User: The target is a bacterial molybdopterin synthase sulfur carrier subunit. The site mixes exposed aromatic and methionine side chains with charges of both signs, so a binder has to cover greasy surface while satisfying the polar groups around it. My starting design is an antibody Fv.

Target: MDVLYFAWVRERIGLPKERIETTAATVAELVEELKAREERYEAAFADLSALRVAVDQELTDFDAPLAGVREVAFFPPMTGG

Starting design: VH: QVQLQESGPGLVKPSETLSLTCTVSGFTISSHFDHWVRQAPGKGLEWLGVINFDGTAVYNTPFTSRLTISVDTSKNQFSLKLSSVTAADTAVYYCARGFYDTILHWGQGTLVTVSS VL: EIVLTQSPDFQSVTPKEKVTITCRASQSIIGDLHWYQQKPDQSPKLLIKHADDLESGIPSRFSGSGSGTDFTLTINSLEAEDAATYYCQQGYDWPLTFGQGTKLEIK

Predicted complex (target, then binder):
């Protein structure tokens, strides 16, 4: 599946996107997989209450299932100008 | 299948407010980001601003004092109001829908001429 | 504000040739660079997102590459229907900005 990172999540990860092969069943499990990779992922996902997630562009929560999912996106709430 | 359609007056007098509405139809996403982009005749694309699904808006710097973008999720519409227009605001106005900073679908565009 | 500078501004090209268009950002945008095609009297159309991700339904002769500040759109074996103006757009930071455009004409 493709994993997308926006705003400060992208900046902490250092990539706008990456292709991930995973056996994670939920978004929360994928996040734990990502956090185990390197310190930058741990830092990006340290506080999930600061993040939103979309699965195939539909806003959802971290319990969302990943079966058949093509894309997961992580982003903060947008701050107004 | 996502379609965007701009609507509004094609002629606006100087100093008045340019007002456009975009109606979105077809497949929609719950985390949408709705943009306005314009193109003066023979010129390039100029990003005006965005409003997201929760109503938070960001405007391009030159427009912060006279541009308002709003969303009506119950009608699947978003709108643009640009106050105090001049001839320099004559352009084709595009509405567009995307995901965060990526513009995925564009409307057909509507020419707005600012003239007395 | 992040300025995107495209090169060239204009190119007259022969069908079946390889065409390369560049986009340079005034600061690193990591990989948040998107490419659009605009044919005469038409709306822009997304070709490539995040530097190298080809949008569904776009012909495989289009590809993108680059990271940081330097990005490239490549049309491998140009077709007559590819005569258009091409824009890059950064998604790294608000406000979003476009390059000035590159116009391709067919010889």
């Amino acid at each position: 599946m493709d994993v997308l990172y926006f705003a400060w999540v992208r900046e902490r990860i250092g990539l706008p996107k990456e292709r991930i092969e995973t056996t994670a069943a939920t978004v929360a499990e994928l996040v734990e997989e990502l956090k185990a990779r390197e310190e930058r992922y741990e830092a990006a996902f340290a506080d999930l209450s600061a993040l939103r997630v979309a699965v195939d562009q539909e806003l959802t929560d971290f319990d969302a299932p990943l079966a058949g999912v093509r894309e997961v996106a992580f982003f903060p709430p947008m701050t107004g100008g | 299948q996502v379609q965007l359609q701009e609507s509004g007056p094609g002629l606006v007098k100087p100093s008045e407010t340019l007002s456009l509405t975009c109606t979105v139809s077809g497949f929609t996403i719950s985390s949408h980001f709705d943009h306005w982009v314009r193109q003066a005749p023979g010129k390039g694309l100029e990003w005006l601003g965005v409003i997201n699904f929760d109503g938070t808006a960001v405007y391009n710097t030159p427009f912060t004092s006279r541009l308002t973008i709003s969303v009506d999720t119950s009608k699947n519409q978003f709108s643009l109001k640009l106050s105090s227009v001049t001839a320099a605001d004559t352009a084709v106005y595009y509405c567009a829908r995307g995901f965060y900073d990526t513009i995925l679908h564009w409307g057909q565009g509507t020419l707005v001429t600012v003239s007395s | 504000e992040i300025v995107l500078t495209q090169s060239p501004d204009f190119q007259s090209v022969t069908p079946k040739e390889k065409v390369t268009i560049t986009c340079r950002a005034s600061q690193s945008i990591i990989g948040d660079l998107h490419w659009y095609q605009q044919k005469p009297d038409q709306s822009p159309k997304l070709l490539i997102k995040h530097a190298d991700d080809l949008e569904s339904g776009i012909p495989s002769r289009f590809s993108g590459s680059g990271s940081g500040t330097d990005f490239t759109l490549t049309i491998n074996s140009l077709e007559a229907e590819d005569a258009a103006t091409y824009y890059c757009q950064q998604g790294y930071d608000w406000p979003l900005t476009f390059g000035q455009g590159t116009k391709l004409e067919i010889k």

How do the two meet?

Model: All structures and outcomes here come from a prediction model, not from measurement, and real binding may differ. I mark the binder's heavy and light chains H: and L:, and leave target residues unprefixed. Numbering is sequential along each chain, not an antibody scheme.

H:F99 and H:Y100 cover the hydrophobic patch around F6 and F75, while several binder side chains surround M78. CDR-H1 runs along the loop from Q57 to L59, and binder aspartates form salt bridges with R10, K17 and R52. Each step is compared with the parent, meaning the best design up to that point.

User: Is H:V58E predicted to improve on the parent?

Model: No, the two are roughly equal. The valine, in CDR-H2, rests against M78. Glutamate keeps that contact and reaches along the target's tail, touching G80 and hydrogen bonding to the G81 backbone. A glycine-rich chain end is probably mobile, so a bond to it may be worth little. The valine stays.

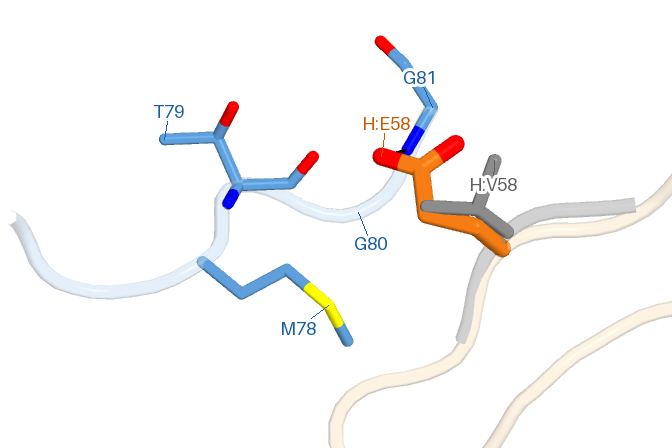
H:V58E is shown with the old side chain in gray, the new one in orange, and target residues M78, T79, G80 and G81 in blue. Dashes in these pictures mark polar contacts in a single prediction; the text counts only contacts that most of the models share.

User: Does H:S31A leave the predicted affinity unchanged?

Model: No, predicted affinity increases. This CDR-H1 serine hydrogen bonds to the backbone of Q57, and alanine makes the link through its own main chain. The hydroxyl therefore looks dispensable, and removing it may spare the cost of stripping water from a polar group. H:S31A is carried forward.

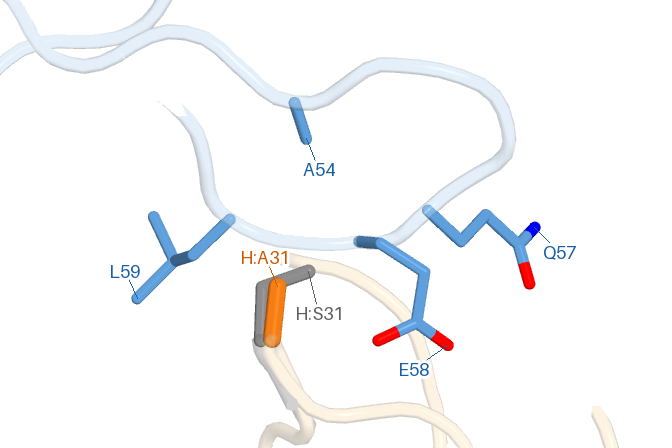
H:S31A is shown with target residues A54, Q57, E58 and L59.

User: H:S30A: good idea or bad idea for binding?

Model: Bad idea; modelled binding drops. H:S30 ties CDR-H1 to the target through hydrogen bonds with E58 and the backbone of L59. Alanine only grazes Q57 and E58, and H:F99 also loses its contact with Q57. Unlike its neighbour's, this hydroxyl seems to hold the loops together, so the parent keeps it.

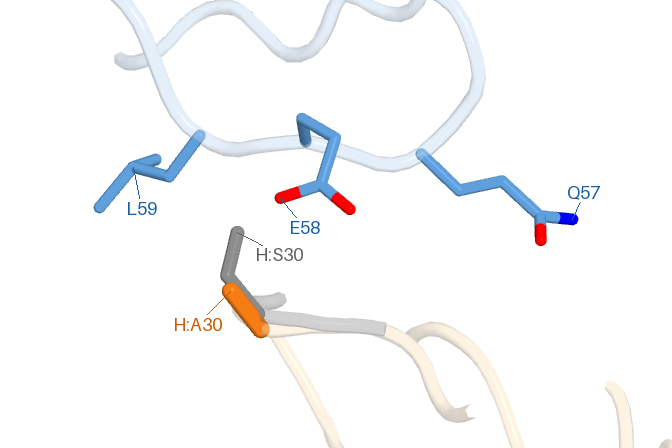
H:S30A is shown beside target residues Q57, E58 and L59.

User: Is H:N52D expected to bind worse than the parent?

Model: No, it is expected to bind better. Asparagine and aspartate both lie against M78 from CDR-H2, so the local contact doesn't explain the gain. Elsewhere, H:Y100 acquires a hydrogen bond to the P76 backbone, which may reflect a subtle resettling of the interface. The parent becomes H:S31A + H:N52D.

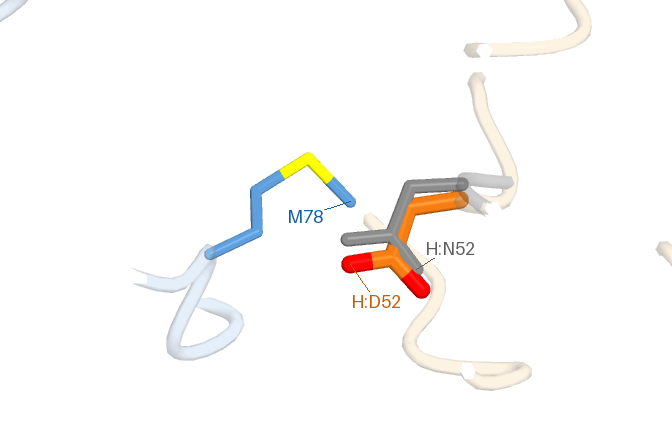
H:N52D is shown next to target residue M78.

User: Does the model rate H:F33P an improvement?

Model: No, it is a large setback. The phenylalanine in CDR-H1 forms part of the wall around M78, which proline scarcely reaches. The H:S30 backbone bond to E58 and the H:Y100 bond to P76 disappear, while L:H50 trades contact with P16 for F6. Proline removes the ring and constrains the backbone, and either could contribute. The substitution is dropped.

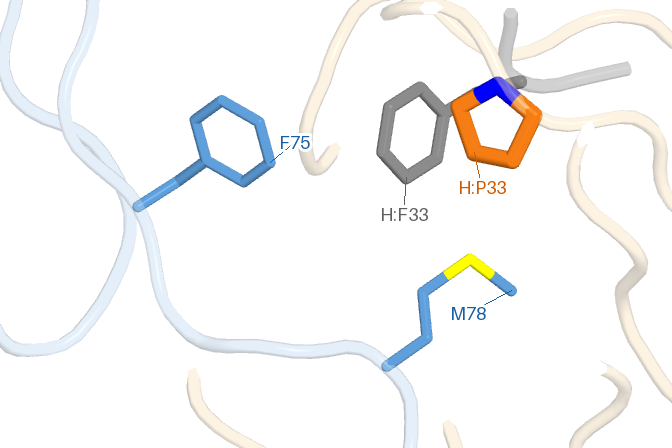
H:F33P is shown with target residues F75 and M78.

User: Does L:D32Q leave affinity intact?

Model: Yes, computed affinity is intact. The CDR-L1 aspartate lies against R10 and forms a salt bridge with it, whereas glutamine meets P16 instead. Other contacts shift both ways: H:F53 gains F75 and L:I30 gains P16, but H:Y100 loses A7 and its bond to P76. These changes may cancel, and H:D101 still pairs with R10. The parent is unchanged.

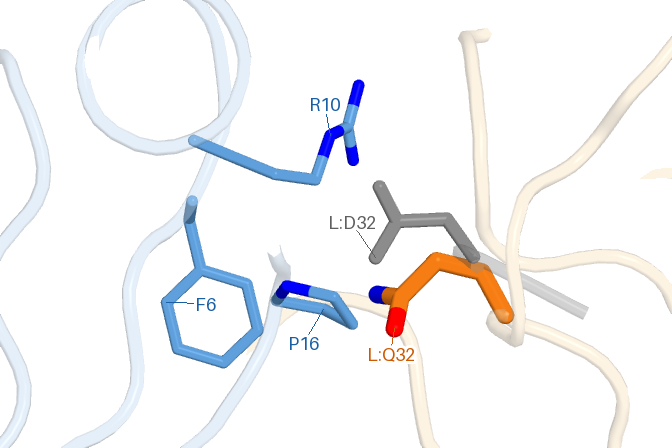
L:D32Q is shown with target residues F6, R10 and P16.

User: Is H:T102M good or bad for binding?

Model: Neither, really. Predicted binding holds steady. The threonine in CDR-H3 hardly reaches F6, while the longer methionine settles against it, and H:F33 gains contact with F75. However, the adjacent H:D101 loses its salt bridge to R10, which plausibly offsets the added hydrophobic contact. Threonine is retained.

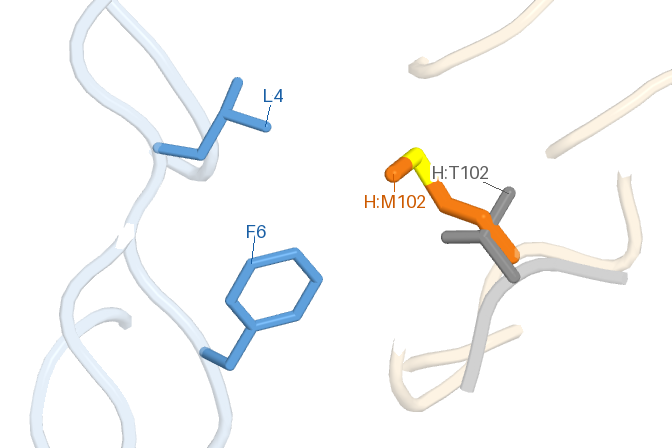
H:T102M is shown near target residues L4 and F6.

User: Is H:I29K a weaker binder than the parent?

Model: No, it is predicted to be stronger. Isoleucine at this CDR-H1 position touches Q57. Lysine preserves that contact, extends along E58 and hydrogen bonds to the D56 backbone. A long, positively charged side chain is a plausible match for this acidic loop. The H:A31 backbone bond to Q57, which comes and goes between models, is back, and H:F33 gains F75. The parent is now H:I29K + H:S31A + H:N52D.

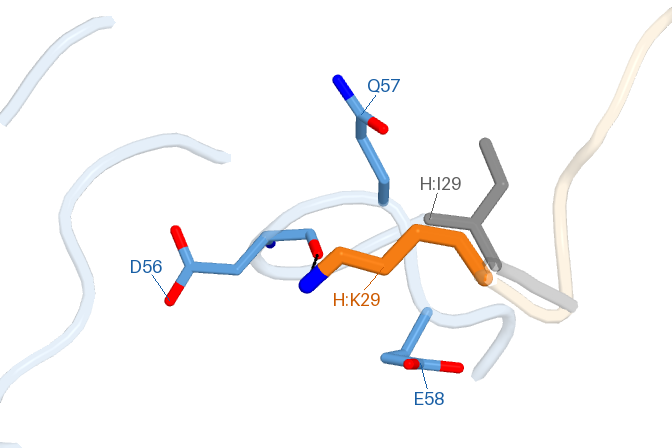
H:I29K is shown alongside target residues D56, Q57 and E58.

User: Would H:F53Y be a predicted improvement?

Model: No, it comes out about level. This CDR-H2 phenylalanine leans on R52 and L59 of the target. Tyrosine keeps L59 but gives up R52, while H:A31 gains contact with Q57. The added hydroxyl finds no hydrogen bond partner on the target, which may be why it brings nothing. Phenylalanine stays.

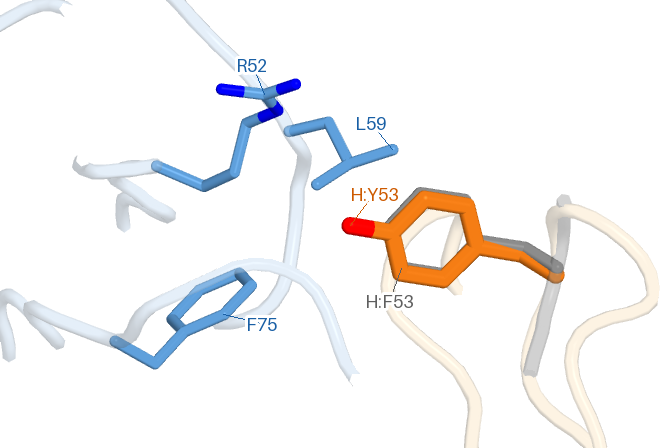
H:F53Y is shown with target residues R52, L59 and F75.

User: Is affinity preserved with H:D52F?

Model: No, modelled affinity falls sharply. Phenylalanine touches M78, as aspartate does, but H:F33 and H:V50 both lose their hold on that methionine, and H:Y100 loses its bond to P76. The bulky ring probably crowds a pocket that is already formed, so a hydrophobic partner does not always call for a bigger hydrophobic residue. The parent keeps aspartate.

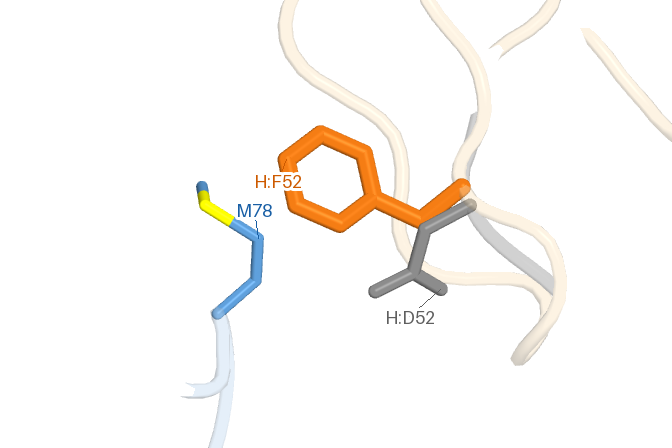
H:D52F is shown beside target residue M78.

User: What about H:K29H, good or bad for binding?

Model: Neither; expected binding is about the same. Histidine keeps the Q57 contact and replaces lysine's bond to the D56 backbone with one to E58. Farther away, H:A57 gains a main-chain bond to G81. This suggests that different polar side chains can serve here if they bond to the acidic loop. Lysine remains in the parent.

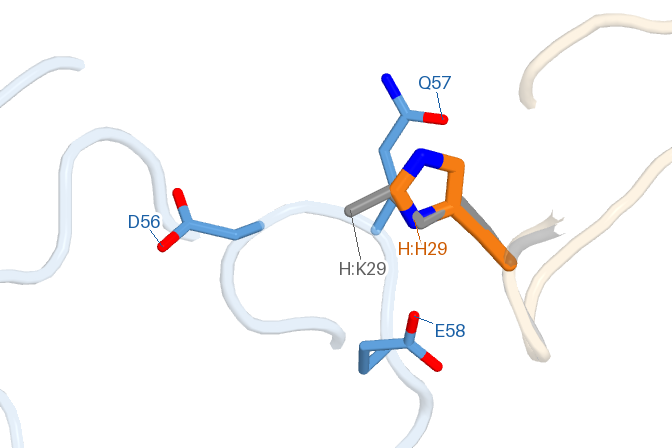
H:K29H is shown with target residues D56, Q57 and E58.

User: Does L:G31D bind worse than the parent in the model?

Model: Yes, it is predicted to bind worse. The CDR-L1 glycine only brushes P16. Aspartate makes fuller contact there, but across the interface H:F53 loses R52. Making room for a side chain may shift the binder or strain a loop shape that suits glycine. The substitution is not kept.

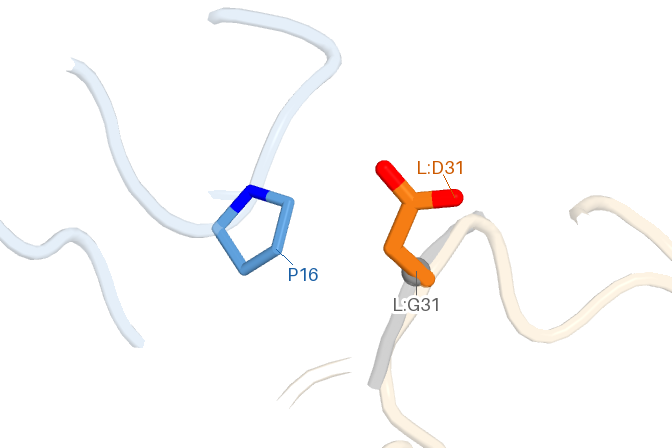
L:G31D is shown next to target residue P16.

User: Is H:F99T computed to be an advance on the parent?

Model: No, it is far worse. From CDR-H3, the phenylalanine spans a surface formed by F6, A54, Q57, A73 and F75. Threonine reaches only F6. H:A31 gains contact with Q57, but H:F53 loses R52 and H:Y100 loses its bond to P76. A small polar side chain probably leaves the hydrophobic centre of the site poorly filled. H:F99 stays.

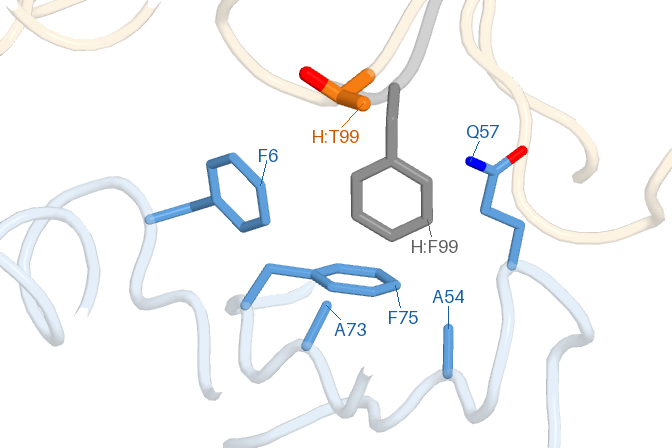
H:F99T is shown among target residues F6, A54, Q57, A73 and F75.

User: Does affinity hold with L:G31V?

Model: No, predicted affinity drops. Valine presses against P16, which glycine only skims. The neighbouring L:D32 gains contact with P16 and no longer lies along R10, though their salt bridge persists, and H:F53 again loses R52. Since acidic and hydrophobic replacements both fare worse, bulk or backbone geometry is a likelier cause than charge. Glycine is retained.

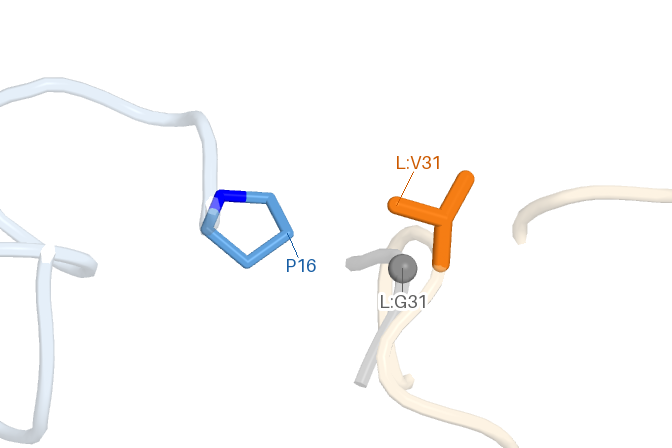
L:G31V is shown beside target residue P16.

User: H:A31Y: good or bad idea?

Model: Bad idea; computed binding weakens. Alanine sits against L59 and bonds main chain to main chain with Q57. Tyrosine keeps L59, reaches F75 and hydrogen bonds to R52, but the Q57 bond is gone. Although H:V58 and L:I30 pick up contacts, H:F33 loses F75, H:F53 loses R52 and H:Y100 loses M78. The large ring appears to win its place at the expense of other aromatics, so alanine stays.

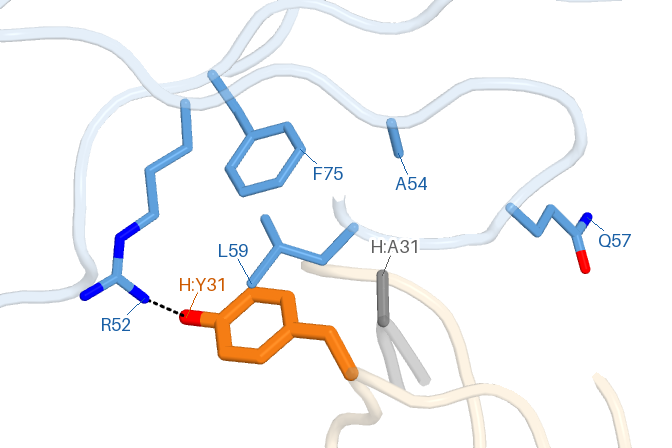
H:A31Y is shown with target residues R52, A54, Q57, L59 and F75.

User: Which design comes out best overall?

Model: H:I29K + H:S31A + H:N52D. It is predicted to be far better than the starting design, and its interface is modelled with confidence.

Its sequence is: VH: QVQLQESGPGLVKPSETLSLTCTVSGFTKSAHFDHWVRQAPGKGLEWLGVIDFDGTAVYNTPFTSRLTISVDTSKNQFSLKLSSVTAADTAVYYCARGFYDTILHWGQGTLVTVSS VL: EIVLTQSPDFQSVTPKEKVTITCRASQSIIGDLHWYQQKPDQSPKLLIKHADDLESGIPSRFSGSGSGTDFTLTINSLEAEDAATYYCQQGYDWPLTFGQGTKLEIK

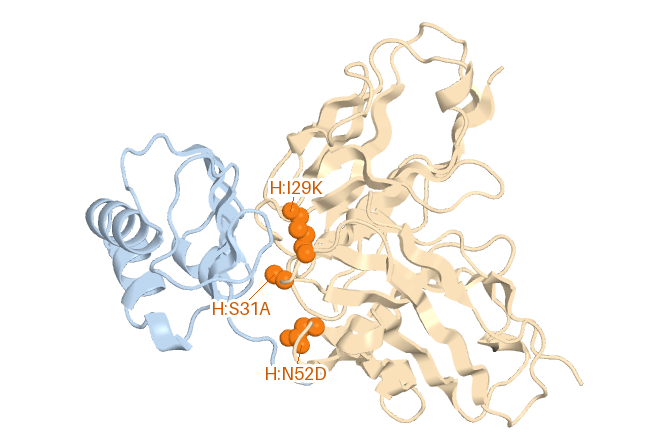
The whole final complex is shown with the target in pale blue, the binder in pale orange, and the side chains of H:I29K + H:S31A + H:N52D as orange spheres.

User: What does this target want from a binder?

Model: The predictions favor an aromatic core, with H:F99 over the patch around F6 and F75 and H:F33 against M78. H:Y100 also lies across this region, though no substitution tests it. Beside M78, H:52 does best as a compact aspartate, ahead of asparagine and far ahead of phenylalanine.

Along the loop from D56 to L59, they favor a hydrogen-bonding lysine or histidine at H:29, serine at H:30 and a small alanine at H:31. Phenylalanine and tyrosine serve about equally at H:53. Binder aspartates meet R10, K17 and R52, although the salt bridge from L:D32 appears replaceable.

They disfavor shrinking H:F99 to threonine, putting proline at H:33, removing the H:S30 hydroxyl, placing large rings at H:31 or H:52, and replacing the glycine at L:31. Extra contacts at H:58 or H:102 bring no predicted gain, so a new contact is best judged together with what it disturbs elsewhere.